Side chains at the interface between a nanobody and YdeB

The starting design is a nanobody modelled against a largely helical face of YdeB, a putative transcription factor from Bacillus subtilis. Every structure and binding effect described here is computed, not measured.

Target: MFQIGDNIVYPMHGAGIIEAIEEKEFLEEKQQYYVIRMSISNMTVMIPTSKILSSNIRPVTDILALKHIMHIFQHGESDRLLPWKQRYKINTDKIKTGEIQEGAEVVRDLMRMKKEKALNASEKKMLDNAYEFLISELEVIKGITEKQIKSFG

Starting binder: QVQLVESGGALVQPGGSLRLSCAASGFTVHGNSMRWYRQAPGKEREWVATIYRKGGFKAYEDSVKGRFTISRDDARNTVYLQMNSLKPEDTAVYYCAKRSFGGNFLDSTLSWGQGTQVTVSS

Predicted starting complex, target first:
Amino acid sequence: MFQIGDNIVYPMHGAGIIEAIEEKEFLEEKQQYYVIRMSISNMTVMIPTSKILSSNIRPVTDILALKHIMHIFQHGESDRLLPWKQRYKINTDKIKTGEIQEGAEVVRDLMRMKKEKALNASEKKMLDNAYEFLISELEVIKGITEKQIKSFG
Amino acid sequence: QVQLVESGGALVQPGGSLRLSCAASGFTVHGNSMRWYRQAPGKEREWVATIYRKGGFKAYEDSVKGRFTISRDDARNTVYLQMNSLKPEDTAVYYCAKRSFGGNFLDSTLSWGQGTQVTVSS
């Protein structure tokens, strides 16, 4: 379970922080909620504590796991044979998992295509959004350096 | 209401320098990623630089690396683009931009200013 001050990732919403745990009454029943401030949208999200596991909310990646993520980003192979709509669906599904590895693969693959000037408008928007989400998580990893963040650029 | 107002564009000779400003209102630049784009005549608008939410990380398009610097002043709610060693191919209308998310990854919009003209010619 999370504590106030914890950095988390909410799939499709990006990085956020637990600001409070509040009790609310509905139909004379009291329930506890996590109050989460989402960094990218500046929106506040309330999630019942009883539903936190089903939400797929996870802790922010730690510095120890980061080496594996950097390797995937730098050295993984891209599949360029698929039609763009199929690639777009696959990348969307990866983003929906909320997994940092999947997001890093989307960014890697789209950046490689951008260097070859092969992105359409939808893919340019996806790359911009995916990169924004990736950086938002990287920036809150305890112990991360600016050099490490730049390795994803 | 989000508004972005660019200024500082001018006619300069090759090798010269300019500093562009982007005054923001309706939101704070602190805690937001801010971007510069440019559009040369007859070409698509292209990304130039981004300063990310915490301000420590900055990214640049390859052709401007080492010559352009993005920065911000949170107290003045203003973003800057310092442009050095200007070349004729830097001639464009320069736009400041902010990406807003409505709640999730798929719900995003890009807000633009009106732009400021930079012309590099002898």

Numbering runs sequentially along each chain. The binder's CDR3 loop sets F101 and F105 against target F133 and its neighbors, while CDR2 rests Y52 and F57 on target Y131 and I135. Binder arginines pair with the target's acidic D128 and E132. Each variant is built on the current lead, initially this design.

In CDR2, Y52 lies on target Y131 and I135, while R53 pairs with target E132 and hydrogen-bonds to the backbone of S39 and I40. Does the Y52R, R53Q variant outperform the current lead in predicted binding? No, it underperforms. R52 pairs with target E132 and E139 but leaves Y131, and Q53 keeps only the S39 bond. Either loss could be responsible.

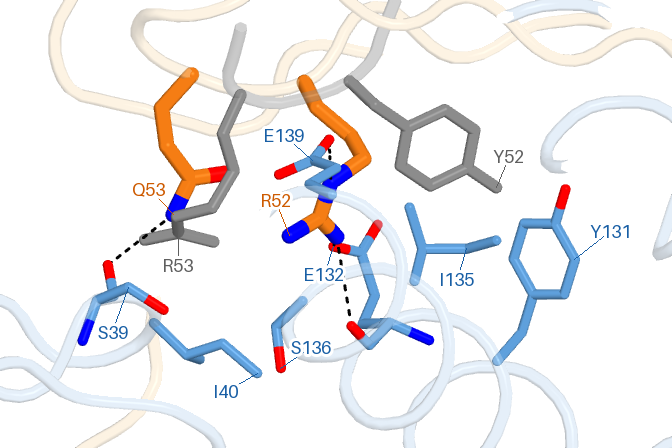
Y52R and R53Q near target S39, Y131, E132 and E139, with old side chains gray, new ones orange and target residues blue. These views use one predicted model apiece and draw its polar contacts as dashes; the text counts only contacts that most of the models share.

Binder K54, also in CDR2, touches target E139 and bonds to its backbone. Might K54L make this a weaker binder? Not weaker, just equivalent in the prediction, so the lead stays. Leucine still touches E139, suggesting that the charge is dispensable.

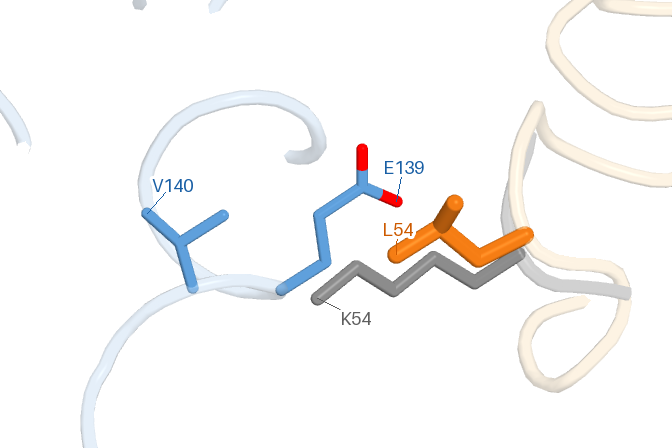
K54L beside target E139 and V140.

Binder Y52 rests on target Y131 and I135, whereas G56 in CDR2 only grazes target E146. Will Y52F with G56L let the binder engage more strongly? Yes, more strongly as modelled, and both carry forward. F52 adds contact with target E132, and L56 lies against E146 and I149. Extra buried surface may help, though this pair alone cannot assign credit.

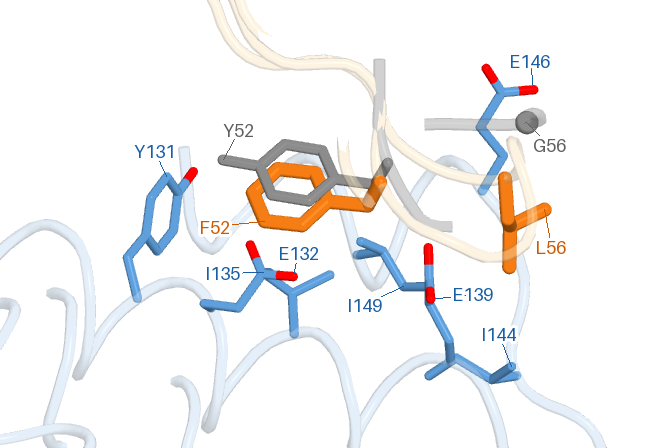
Y52F and G56L among target Y131, I135, E146 and I149.

Binder F57 contacts target Y131, I135, I149 and K150, and S108 in CDR3 hydrogen-bonds to target N129. Is predicted binding worse or better with F57Y and S108Y? Far worse. Y57 adds a bond to target Y131, and Y108 spreads over K125, D128 and N129, while binder E44 loses its salt bridge to target K124. Crowding at either site is plausible.

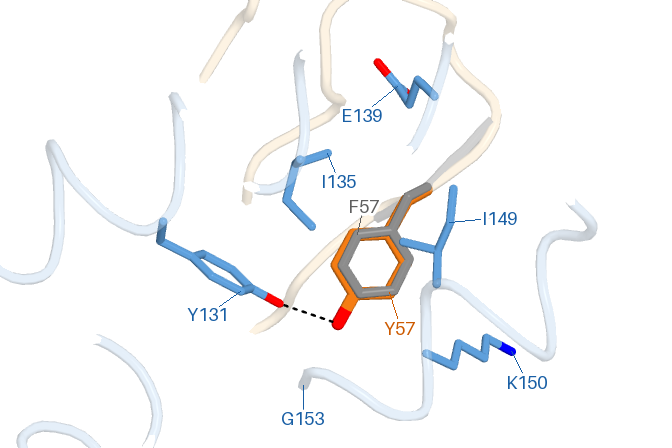
F57Y near target Y131, I135, I149 and K150.

In CDR3, R99 forms a salt bridge with target D128 and a hydrogen bond with N129. Does the R99L variant outperform the current lead? Yes, it is predicted to bind better and becomes the lead. Leucine sits against target E132, and binder R35 settles onto D128. With R35 already pairing with both acids, a second arginine may not repay the cost of shedding its water.

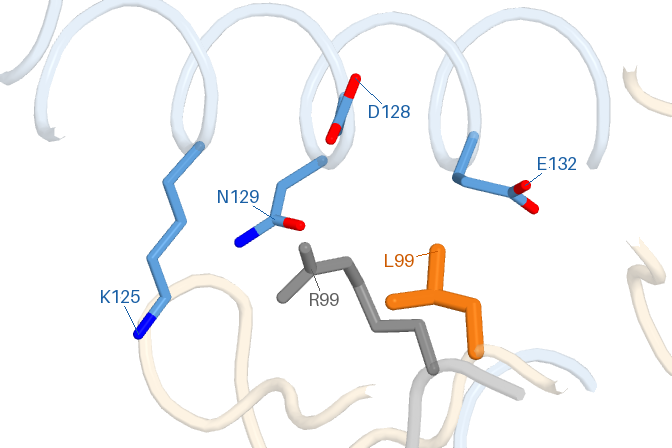
R99L beside target D128, N129 and E132.

The ring of binder F101 touches target I40, S41, N129, E132 and F133. Might F101Q weaken the binder? Yes, weaker binding is expected. Glutamine still reaches I40 and F133 and bonds to N129, but a polar amide probably fills this partly hydrophobic site less well.

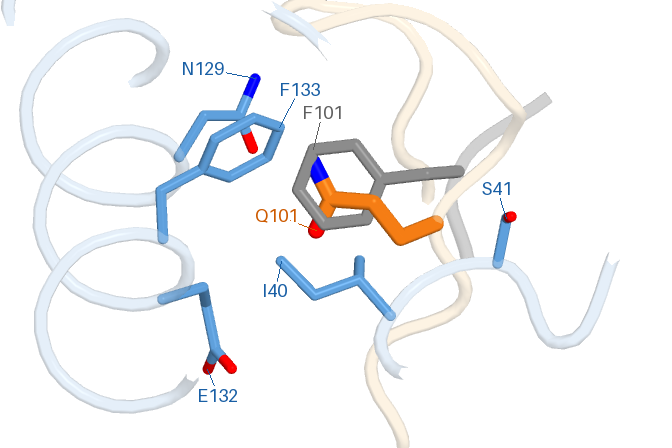
F101Q among target I40, N129 and F133.

Binder F57 spans target Y131, I135, I149 and K150. Will F57G let the binder engage more strongly? No, far less strongly by prediction. The binder can no longer be placed reliably, which suggests that the ring anchors CDR2.

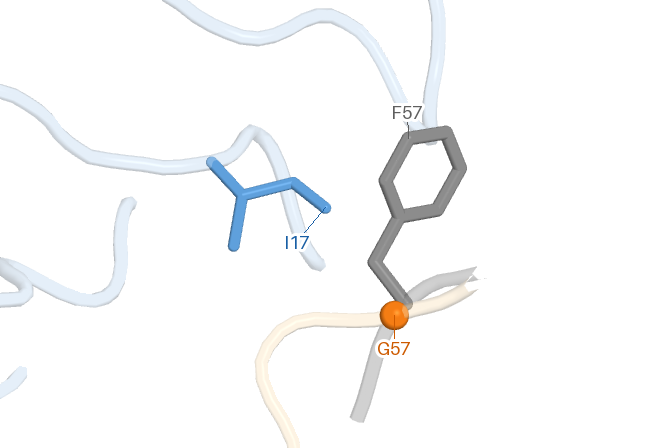
F57G near target I17, with the old binder laid onto the new pose.

Binder L56 leans on target E146 and I149. Is computed binding worse or better with the reversal L56G? Far worse. The binder adopts another pose, with G56 just brushing target N42. Leucine appears to hold this lead in place, although the starting design sat on the original site without it.

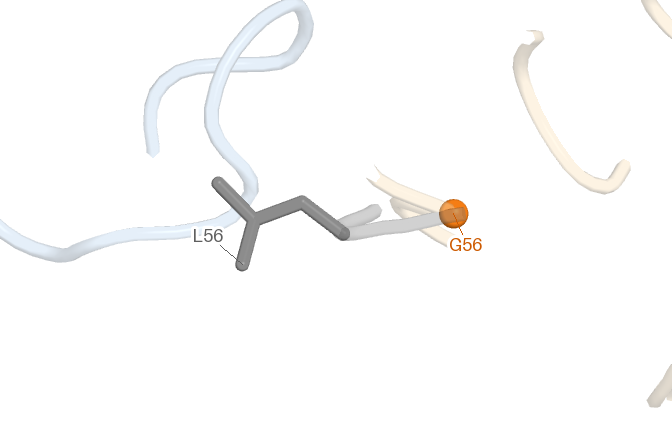
L56G, with the old binder laid onto the new pose.

Binder S108 makes a hydrogen bond to target N129. Does the S108Q variant outperform the current lead in modelled binding? No, it underperforms. Glutamine bonds to both target D128 and N129, yet binder R35, E44 and A59 lose contacts. As may be true of tyrosine here, the larger side chain perhaps disturbs the surrounding fit.

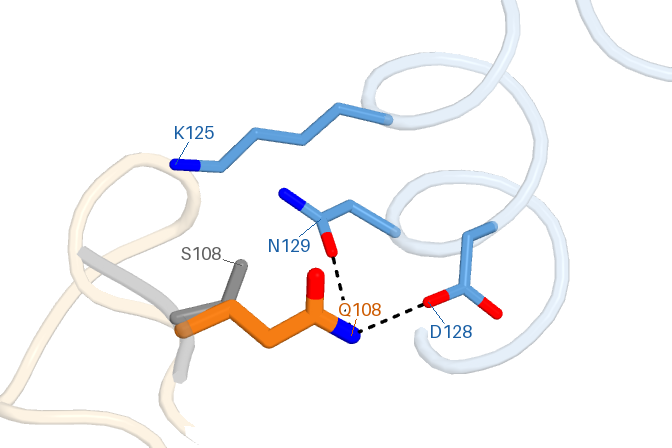
S108Q beside target K125, D128 and N129.

Binder F52 lies on target Y131, E132 and I135. Would restoring the hydroxyl with F52Y make a weaker binder? Not weaker, just equivalent as predicted, and F52 stays. Tyrosine touches the same residues, so the earlier paired gain probably comes from G56L.

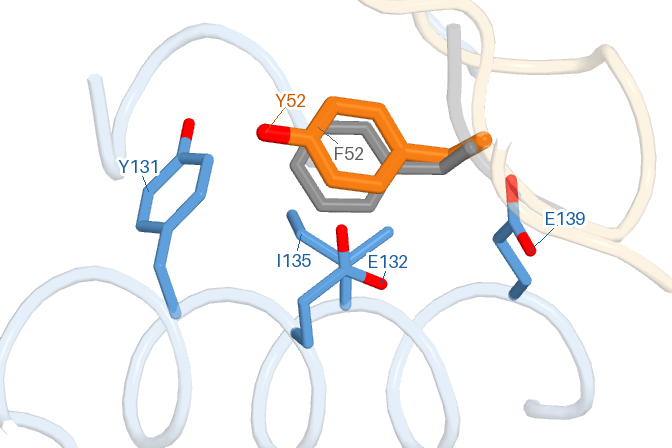
F52Y against target Y131, E132 and I135.

In CDR1, S33 hydrogen-bonds to target E132. Will S33F let the binder engage more strongly? No, it is expected to engage far less strongly. The ring lands on target Y131, E132 and I135, and binder R35 loses its salt bridge to D128. It likely competes for surface that binder F52 already covers.

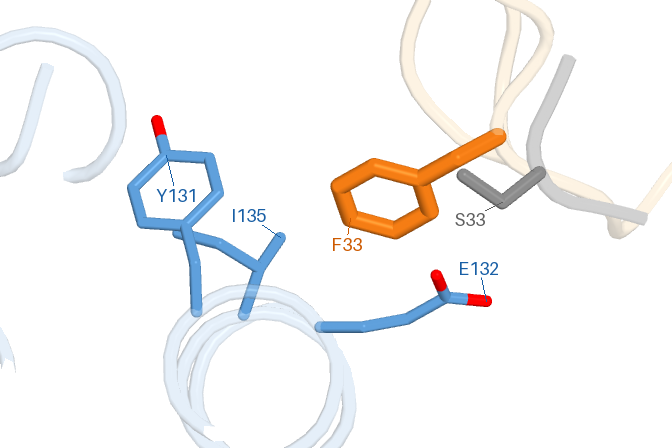
S33F near target Y131, E132 and I135.

Binder F52 covers target Y131, E132 and I135, while G55 in the same loop scarcely reaches target E139. Is predicted binding worse or better with F52K and G55K? Much worse. K52 pairs with E132 but abandons Y131, and K55 touches E139. As with Y52R, a salt bridge may be a poor substitute for the ring, though neither change is tested alone.

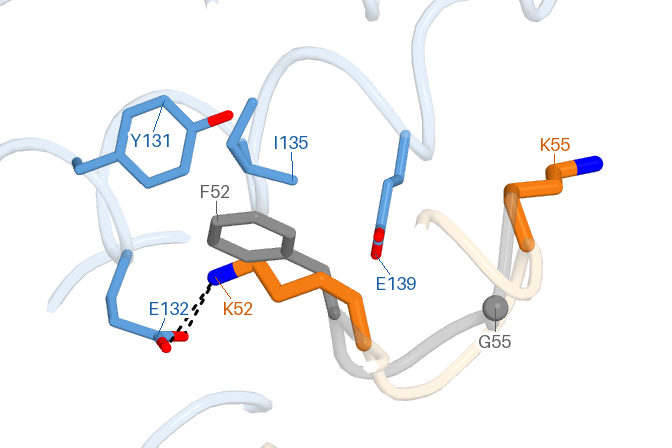
F52K and G55K near target Y131, E132, I135 and E139.

Binder L99 rests on target E132. Does the L99A variant outperform the current lead? No, their computed binding is alike, and leucine stays. Alanine makes no lasting target contact, so R99L probably helps more by removing arginine than by adding leucine.

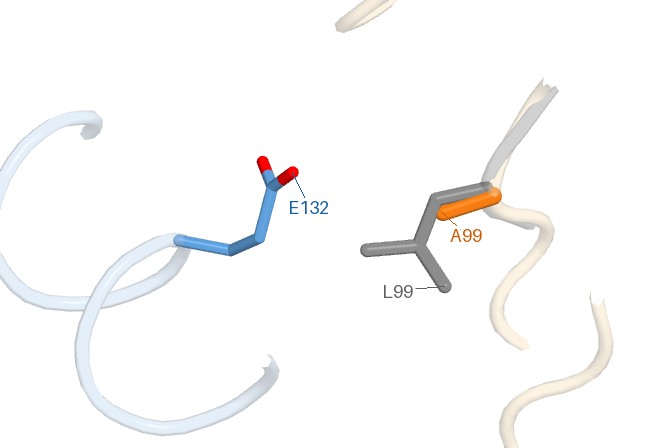
L99A beside target E132.

In CDR1, G31 lies at the fringe of target N42. Might G31F make a weaker binder? Yes, weaker in the prediction. The ring finds no stable partner, while binder L56 loses target E146 and binder F105 loses target M126. Local contacts do not explain this, but the loop may need glycine's flexibility.

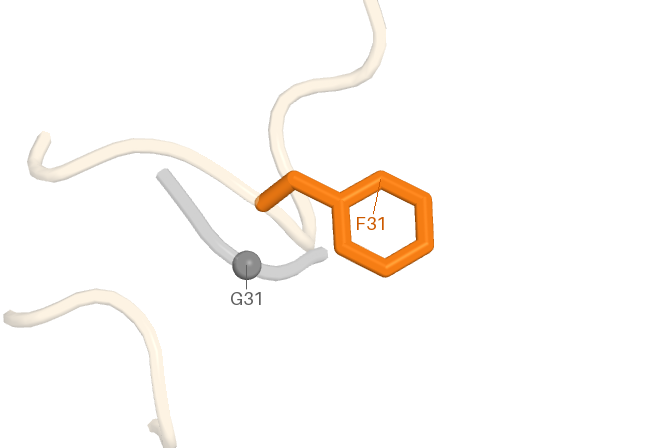
A close view of G31F.

Binder S33 offers its hydroxyl to target E132. Will S33G let the binder engage more strongly? No, about as strongly as modelled, so serine remains. Glycine loses the bond, and binder R35 now also rests on E132. Set beside S33F, this suggests that small size matters more than the hydroxyl.

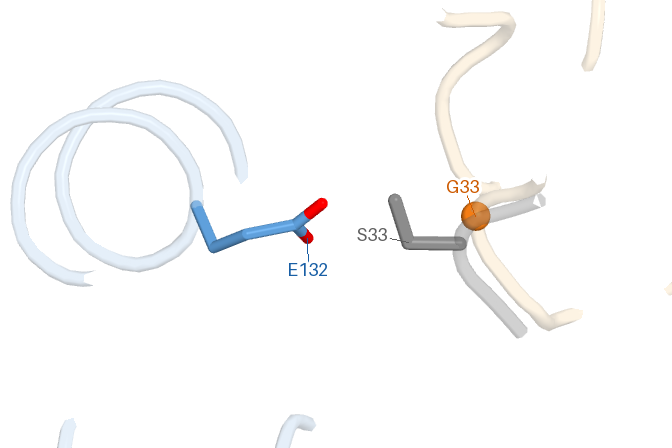
S33G beside target E132.

In the current lead, K54 touches target E139 and bonds to it through the binder's backbone. Is predicted binding worse or better with K54L in this setting? Slightly better, and the change is kept. Leucine preserves both contacts, and the backbones of binder L56 and F57 also bond to E139. Since the same change was neutral earlier, its small benefit may depend on the intervening changes.

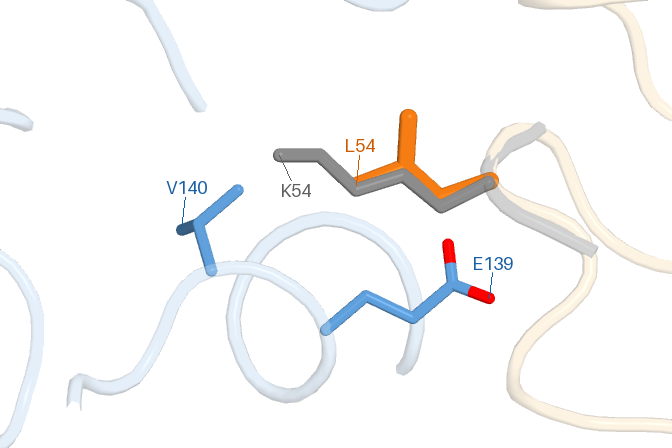
K54L near target E139 and V140.

Binder L56 now contacts target E139, T145, E146 and I149. Does the L56R variant outperform the current lead in computed binding? No, it slightly underperforms. Arginine bonds to the backbone of target E139 and I144 but rests only on I149, and binder L54 and F57 lose their bonds to E139. Its long stem and new salt bridges elsewhere may partly compensate.

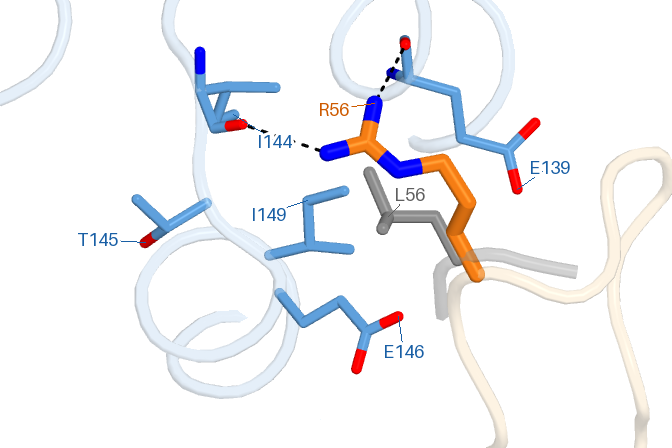
L56R among target E139, I144, E146 and I149.

The best design overall carries Y52F, K54L, G56L and R99L. It is predicted to bind far better than the start, with a confidently modelled interface.

Final binder: QVQLVESGGALVQPGGSLRLSCAASGFTVHGNSMRWYRQAPGKEREWVATIFRLGLFKAYEDSVKGRFTISRDDARNTVYLQMNSLKPEDTAVYYCAKLSFGGNFLDSTLSWGQGTQVTVSS

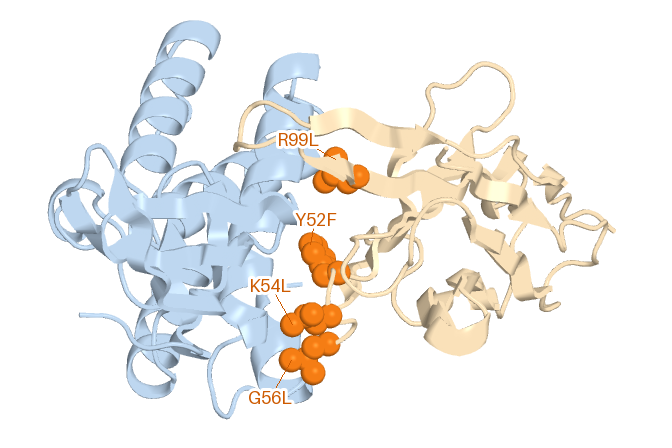
The final complex, with the target pale blue, the binder pale orange and side chains that differ from the start as orange spheres.

The predictions favor a binder that covers two hydrophobic patches of YdeB. In CDR2, that means phenylalanine at 57 and leucine at 56 around target I149, with phenylalanine or tyrosine at 52 over target Y131 and I135. Leucine at 54 adds a little. In CDR3, it means phenylalanine at 101 against target I40 and F133. Binder F105 also makes broad contact, and R35 pairs with target D128 and E132, although neither is varied.

Elsewhere on the binder, the predictions favor restraint: leucine or alanine at 99, serine or glycine at 33, serine at 108 and glycine at 31. They argue against glycine at 56 or 57, glutamine at 101, and bulk at 31, 33 or 108. Despite the acidic residues at this site, no variant that introduces an arginine or lysine improves predicted binding.